Mutations in a nanobody designed against a Burkholderiaceae carrier domain-containing protein

The target was a carrier domain-containing protein from Burkholderiaceae, or possibly one domain of it.

Target sequence: MRQEIRDIINRAIDSQETLLPAAVDRSAGDATPIFGEGAPFDSMGLVSLIVQIEEMVESETGTAITLVSEKAMSAHRSPFATISSLGEFIESLLLEDARV

Starting nanobody sequence, numbered sequentially along the chain: EVQLVESGGGLVQPGGSLRLSCAASGRTESISRMGWFRQAPGQEREFVALIIFSVGSTDYSDSAKGRFTISRDNAKNTVYLQMNSLKPEDTGVYFCAARGFGEGTYDYWGQGTQVTVSS

All structures and effects on binding described here were inferred by computation, and none was measured.

Round 1 introduced L50P in CDR2, and predicted affinity increased greatly. Leu50 had lain against target Ala98 and Arg99, whereas Pro50 kept only the contact with Ala98. Nearby, binder Ser57 gained a contact with target Leu95. The compact, rigid proline may have let CDR2 settle more closely against this helix of the target. The variant became the incumbent, the best design so far and the basis for further mutations.

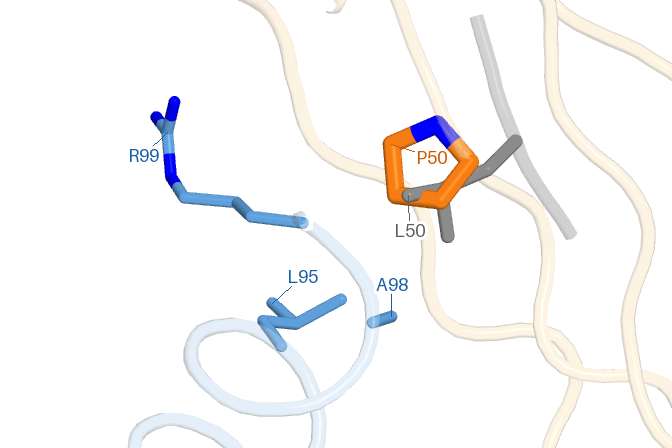
L50P near target Leu95, Ala98 and Arg99, with the old side chain in gray, the new one in orange and target residues in blue. In every panel, a dashed line is a polar contact in that particular model; a bond that most other predictions lack is treated as absent in the text.

In round 2, R99M + T105F in CDR3 ranked far lower than the incumbent. Binder Arg99 had formed a salt bridge with target Asp97 and a hydrogen bond to its backbone, while Thr105 had only grazed target Val100. The variant could not be placed reliably on the target. Methionine can replace neither polar interaction, a plausible cause, although the bulky Phe105 may also have contributed.

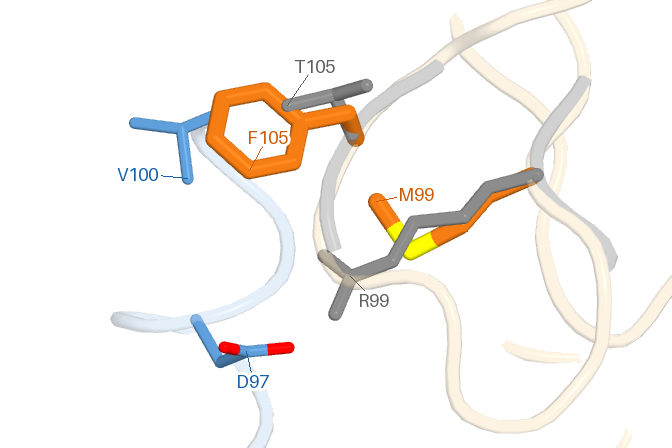
R99M + T105F overlaid on the incumbent's pose, with target Asp97 and Val100.

With S54A + D107G in round 3, computed binding went up. In CDR2, Ser54 had hydrogen-bonded to the backbone of target Glu60, and Ala54 rested against target Thr61 instead, a nonpolar contact suited to its methyl group. Position 107 in CDR3 had no persistent target contact as either aspartate or glycine, so any effect there was presumably indirect. The gain could not be assigned to either mutation, and both were carried forward in the new incumbent.

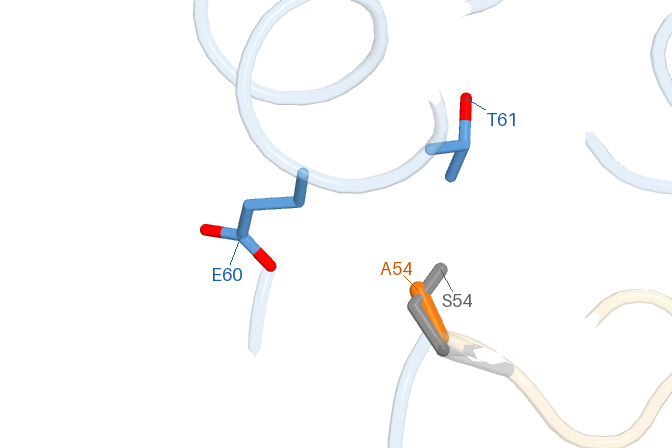
S54A beside target Glu60 and Thr61.

Round 4 combined P50L + F101R, and predicted binding was greatly reduced. Leu50 regained its contact with target Arg99, while binder Ser57 lost target Leu95. In CDR3, Phe101 had lain against target Thr61 and Gly62; Arg101 kept Gly62 and hydrogen-bonded to the backbone of target Ser59 and Glu60. Binder Gly102 gained a backbone hydrogen bond with Gly62, and binder Arg33 in CDR1 lost its bond to the Thr61 backbone. The new polar contacts evidently did not offset the losses.

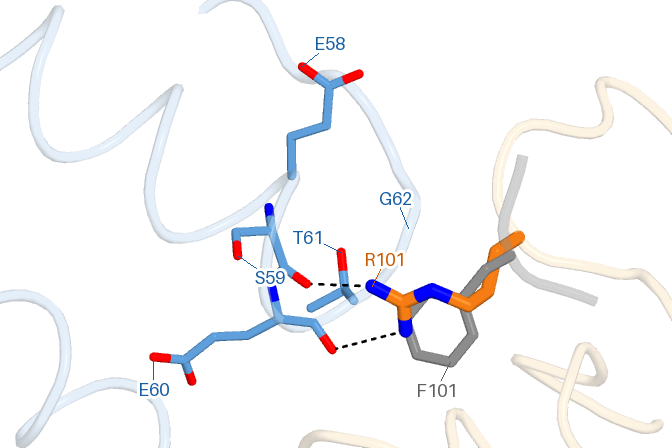
F101R beside the target segment from Glu58 to Gly62.

P50L was tested alone in round 5, where it ranked far lower. Leucine again reached target Arg99 as well as Ala98, but binder Ile52 and Ser57 both lost target Leu95, and binder Arg33 lost its bond to the backbone of target Thr61. The reversion was thus sufficient for a large decline. Together with round 1, this suggested that proline mattered through the positioning of its neighbors more than through its own contacts.

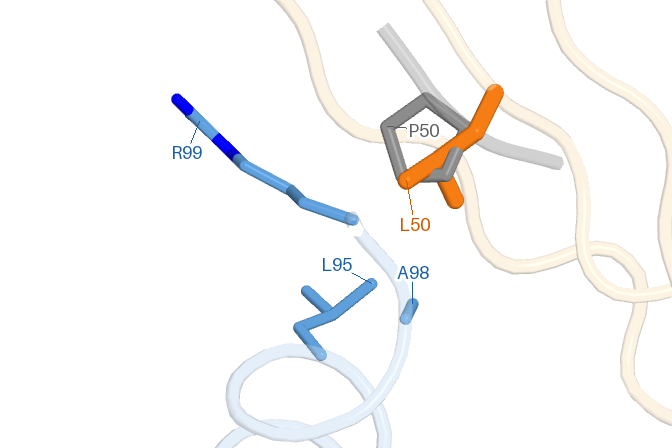
P50L with target Leu95, Ala98 and Arg99.

For P50L + E103A in round 6, predicted affinity decreased. Position 103 in CDR3 made no lasting target contact before or after. Leu50 once more added target Arg99, and binder Phe101 gained target Glu60, but binder Ile52 lost target Leu95 and Ala98, and binder Arg33 also lost Ala98. The decline was milder than with P50L alone, so E103A may have compensated in part, though it had no contact of its own to explain this.

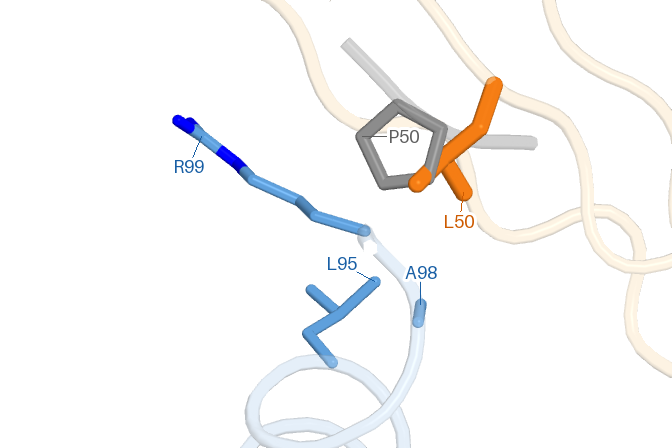
The P50L site with target Leu95, Ala98 and Arg99.

Round 7 tested F101R alone, and predicted binding was essentially unchanged. Arginine gave up the phenyl ring's contact with target Thr61, stayed against Gly62 and hydrogen-bonded to the backbone of target Ser59. As in round 4, binder Gly102 gained a backbone bond with Gly62, and binder Arg33 lost its bond to Thr61. These exchanges appeared to balance, pointing to P50L as the main liability in that earlier pair. The incumbent kept Phe101.

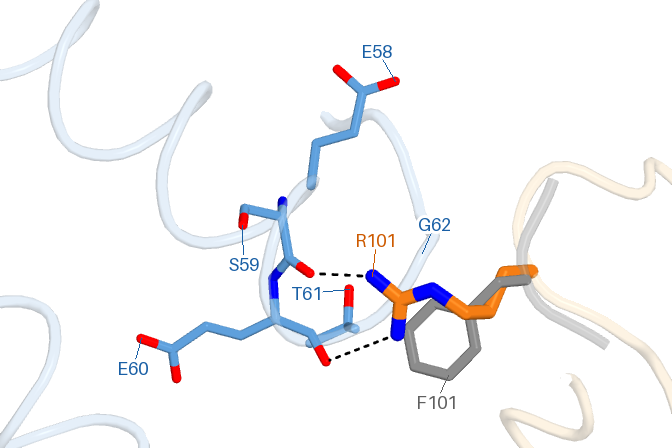
F101R with target Glu58, Ser59, Glu60, Thr61 and Gly62.

Computed binding went down sharply in round 8 with F101L + Y106H, both in CDR3. Leu101 only brushed target Thr61 and Gly62, where phenylalanine had packed. Tyr106 had hydrogen-bonded to the backbone of target Ala98 and lain against target Val100; His106 replaced both interactions with a bond to the Val100 backbone. Both new side chains were smaller and probably covered the target less well, but their effects were not separated.

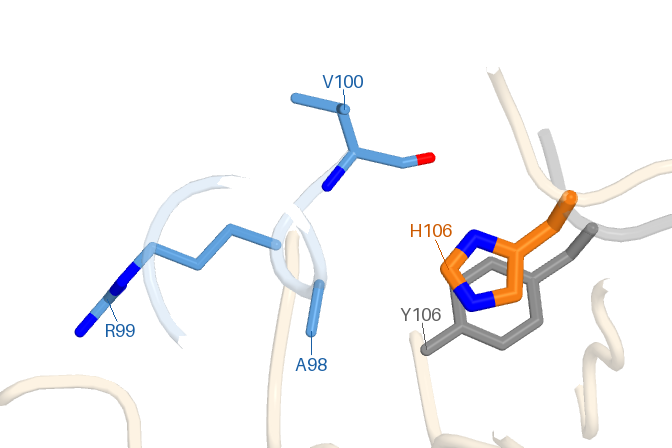
Y106H beside target Ala98, Arg99 and Val100.

G104S, in round 9, ranked about level with the incumbent. Glycine and serine alike made only marginal contact with target Val100. This CDR3 position seemed to have room for a small side chain but offered it no useful partner, and the mutation was not retained.

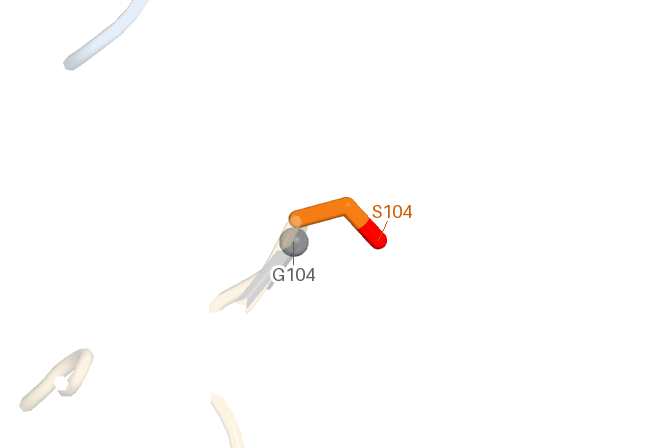
G104S, with no target residue close enough to be drawn.

Round 10 paired P50S + T58H in CDR2, and predicted affinity decreased steeply. Ser50 scarcely reached target Ala98, against which proline had packed. Thr58 had just brushed target Leu95, whereas His58 lay against target Arg2 and hydrogen-bonded to it. Binder Ile52 lost target Leu95 and Ala98, and binder Arg33 lost its bond to target Thr61. The loosening around Ile52 resembled that seen with Leu50, hinting that small size could not replace the proline ring, although His58 may have shared responsibility.

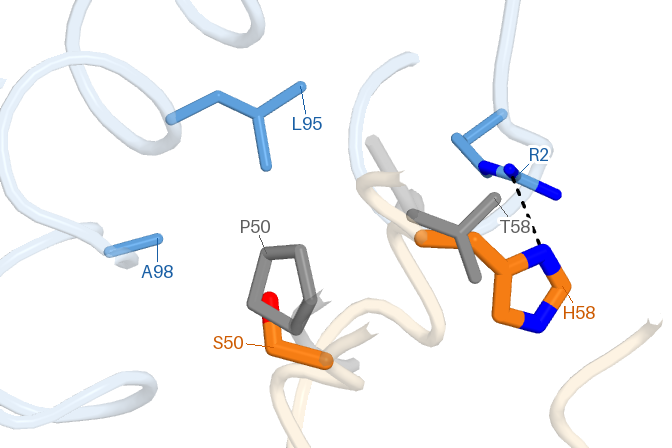
P50S + T58H with target Arg2, Leu95 and Ala98.

In round 11, S57A reduced predicted binding. Binder Ser57 had hydrogen-bonded to target Glu91 and packed against both Glu91 and Leu95. Alanine kept Leu95 and touched target Arg2, but lost Glu91 altogether. Because this CDR2 mutation removed only a hydroxyl group, the bond to the glutamate was the likeliest source of the difference.

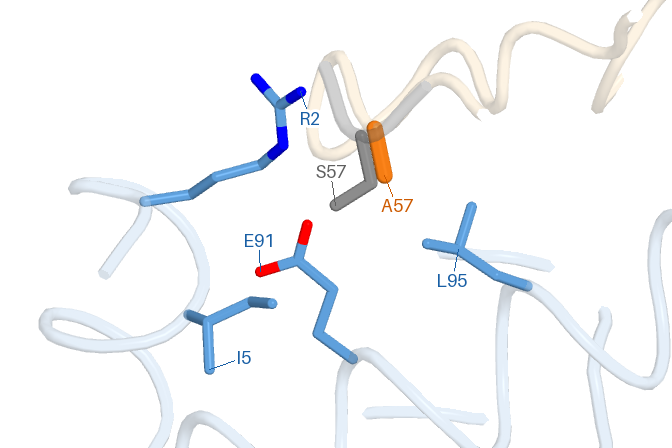
S57A among target Arg2, Ile5, Glu91 and Leu95.

The double reversion P50L + A54S ranked far lower in round 12. Ser54 recovered its hydrogen bond to the backbone of target Glu60 in place of alanine's contact with Thr61, and Leu50 recovered target Arg99. Binder Ile52 and Ser57 again lost target Leu95. Since P50L alone had produced a similarly large decline, the round revealed little about position 54.

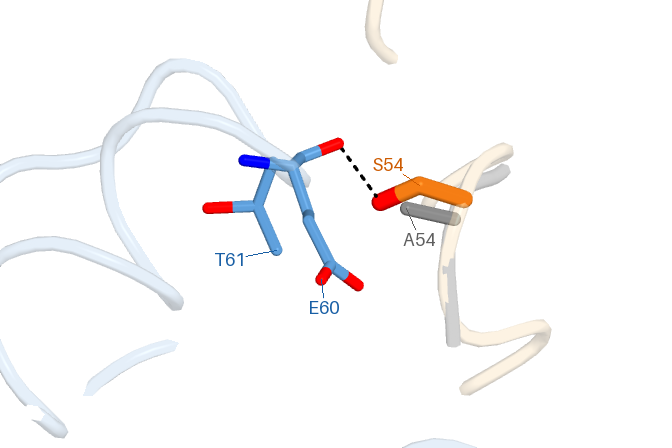
A54S next to target Glu60 and Thr61.

Round 13 brought V55I + Y106L, and computed binding went down. In CDR2, Ile55 lay against target Glu4 and Ile5 just as valine had, so the extra carbon found no new partner. Leu106 preserved the contact with target Val100 but could not make the tyrosine's hydrogen bond to the Ala98 backbone. Binder Arg33 also lost its bond to target Thr61. The contacts implicated position 106 more than position 55, without isolating either.

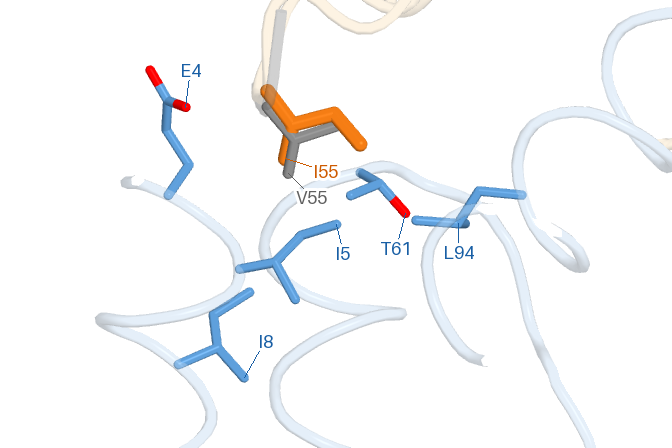
V55I with target Glu4, Ile5, Ile8, Thr61 and Leu94.

Predicted binding was strongly reduced by S57L + Y106I in round 14. Leu57 spread across target Arg2, Glu91, Leu94 and Leu95, but without serine's hydrogen bond to Glu91. Ile106 lost the bond to target Ala98 and hardly reached Val100. Binder Val55 gained target Thr61, while binder Arg33 lost its bond to that residue and binder Ile52 lost Leu95. Broader hydrophobic contact at position 57 apparently could not make up for the combined losses.

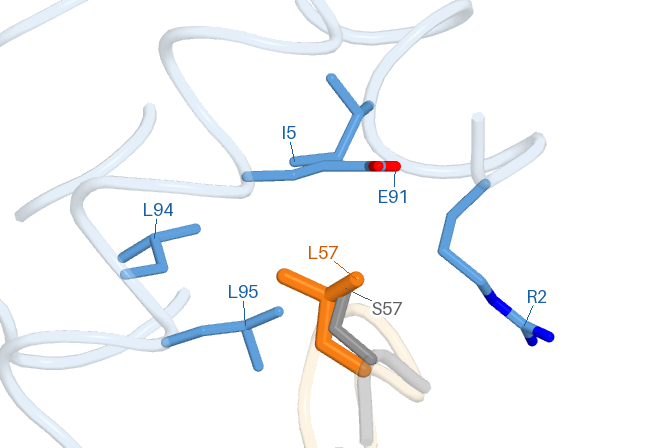
S57L among target Arg2, Ile5, Glu91, Leu94 and Leu95.

In round 15, S57T + T105V ranked far below the incumbent. Thr57 kept the hydrogen bond to target Glu91 and the contact with Leu95, though it no longer packed against Glu91. Val105 lost threonine's faint contact with target Val100. Elsewhere, binder Ile52 and Val55 gained target Thr61, Ile52 lost Leu95, and binder Arg33 lost its Thr61 bond and its contact with target Ala98. Binder Lys65, in the framework, came close to the like-charged target Arg99. These scattered changes suggested a shifted pose, which either mutation could have caused.

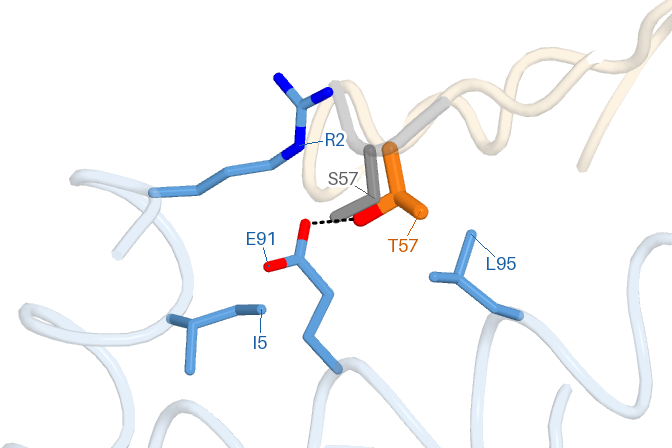
S57T with target Arg2, Ile5, Glu91 and Leu95.

With F101Q + Y106W in round 16, predicted affinity decreased by a wide margin. Gln101 kept target Gly62 but lost Thr61. Trp106 leaned on target Ala98 and hydrogen-bonded to the Val100 backbone, reversing the tyrosine's arrangement. Binder Gly102 gained a backbone bond with Gly62, and binder Arg33 lost its bond to Thr61. Similar changes around position 101 had been tolerated in round 7, which cast suspicion on the bulkier tryptophan, although glutamine also lacked the backbone bond made by Arg101.

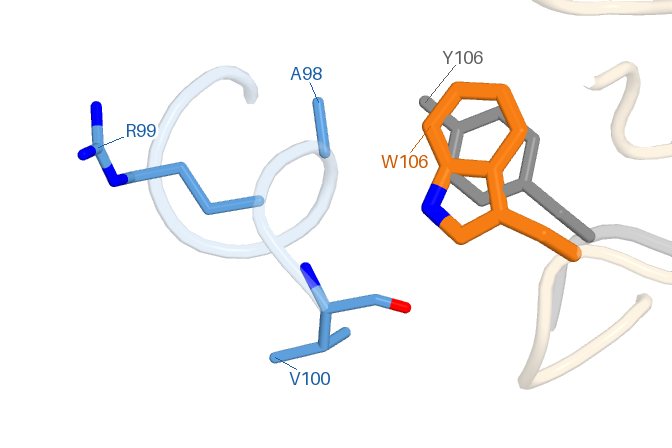
Y106W beside target Ala98, Arg99 and Val100.

Round 17 introduced F101Y + Y106P, and the variant ranked lower. Tyr101 preserved the ring's contacts with target Thr61 and Gly62 and added a hydrogen bond to the backbone of target Glu60. Pro106 still lay against target Val100, now joined by binder framework residue Phe37, but had no bond to target Ala98. Binder Arg33 lost its bond to Thr61. The cost more plausibly arose at position 106, though Tyr101 was not tested alone.

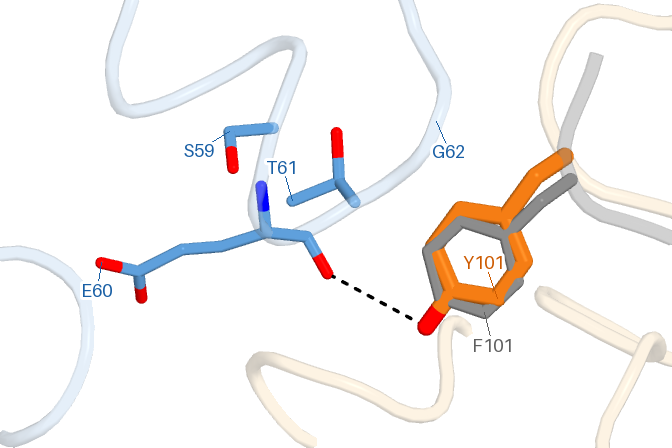
F101Y with target Ser59, Glu60, Thr61 and Gly62.

D59W caused computed binding to go down sharply in round 18. Binder Asp59, in CDR2, had formed a salt bridge with target Arg99 and lain against target Leu95. With tryptophan, the modelled complex was too uncertain for contacts to be assigned. Loss of the negative charge, crowding by the large ring, or both could have been responsible.

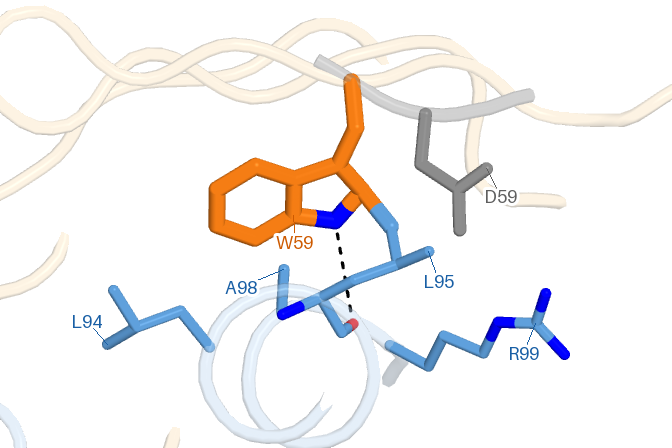
D59W with target Leu94, Leu95, Ala98 and Arg99.

In round 19, T58G + Y106D ranked much lower, and no dependable binding pose emerged. Thr58 had made only light contact with target Leu95, but glycine may have made CDR2 more flexible. Aspartate at position 106 removed the ring that had covered target Val100 and the hydroxyl suited to the Ala98 backbone, putting a charge beside a nonpolar side chain. The two effects could not be distinguished.

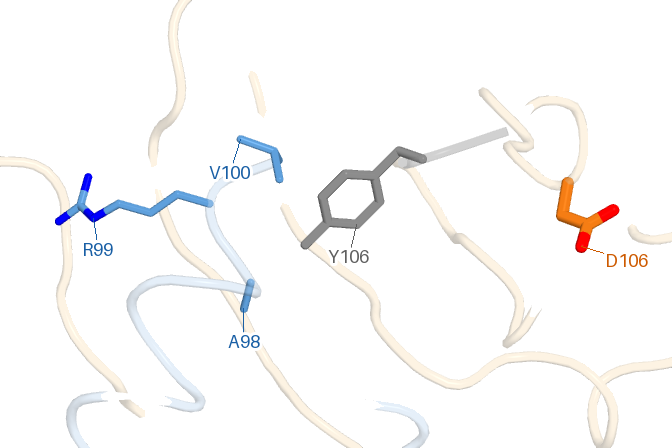
Y106D overlaid on the incumbent's pose, with target Ala98, Arg99 and Val100.

The best design overall was the incumbent from round 3, carrying L50P + S54A + D107G. It ranked far higher than the starting nanobody, and its interface was predicted with confidence.

Final sequence: EVQLVESGGGLVQPGGSLRLSCAASGRTESISRMGWFRQAPGQEREFVAPIIFAVGSTDYSDSAKGRFTISRDNAKNTVYLQMNSLKPEDTGVYFCAARGFGEGTYGYWGQGTQVTVSS

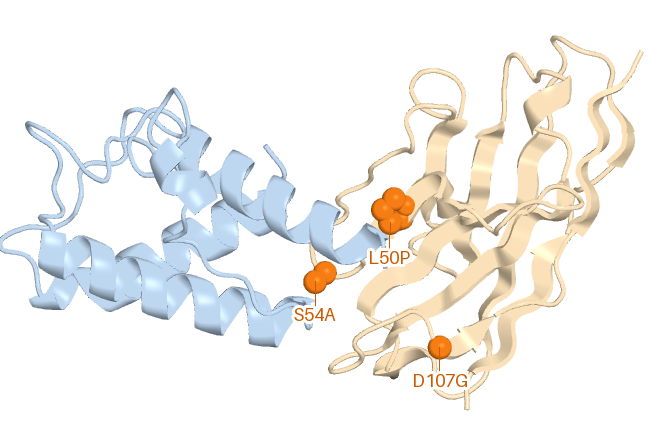
The final complex, with the target in pale blue, the binder in pale orange and side chains that differ from the start as orange spheres.

Overall, the predictions favored a binder that fitted closely against target Leu94, Leu95 and Ala98. Proline at binder position 50 was the best-supported preference, apparently helping Ile52 and Ser57 to reach Leu95. Around this patch, the favored design had a small hydroxyl side chain at position 57 for target Glu91, an acidic residue at position 59 for target Arg99, and arginines at positions 33 and 99 for target Asp97. Binder Arg33, which also hydrogen-bonded to target Thr61 and Thr63, was never mutated. Nor were binder Phe47 and Tyr60, which met target Arg99, or Gly56, which bonded to target Arg2.

In CDR3, the predictions favored tyrosine at position 106, which combined a bond to the target Ala98 backbone with packing on Val100; every replacement ranked lower, though always alongside another mutation. Position 101, facing target Thr61 and Gly62, accepted phenylalanine or arginine, and position 104 accepted glycine or serine. Ala54 and Gly107 were favored only as a pair. The predictions argued against leucine at position 50, removing the hydroxyl at position 57 and replacing Asp59 with a bulky neutral residue, and less directly against losing binder Arg99 or Tyr106. New contacts at a mutated site did not raise predicted affinity when neighboring residues lost their hold on target Leu95.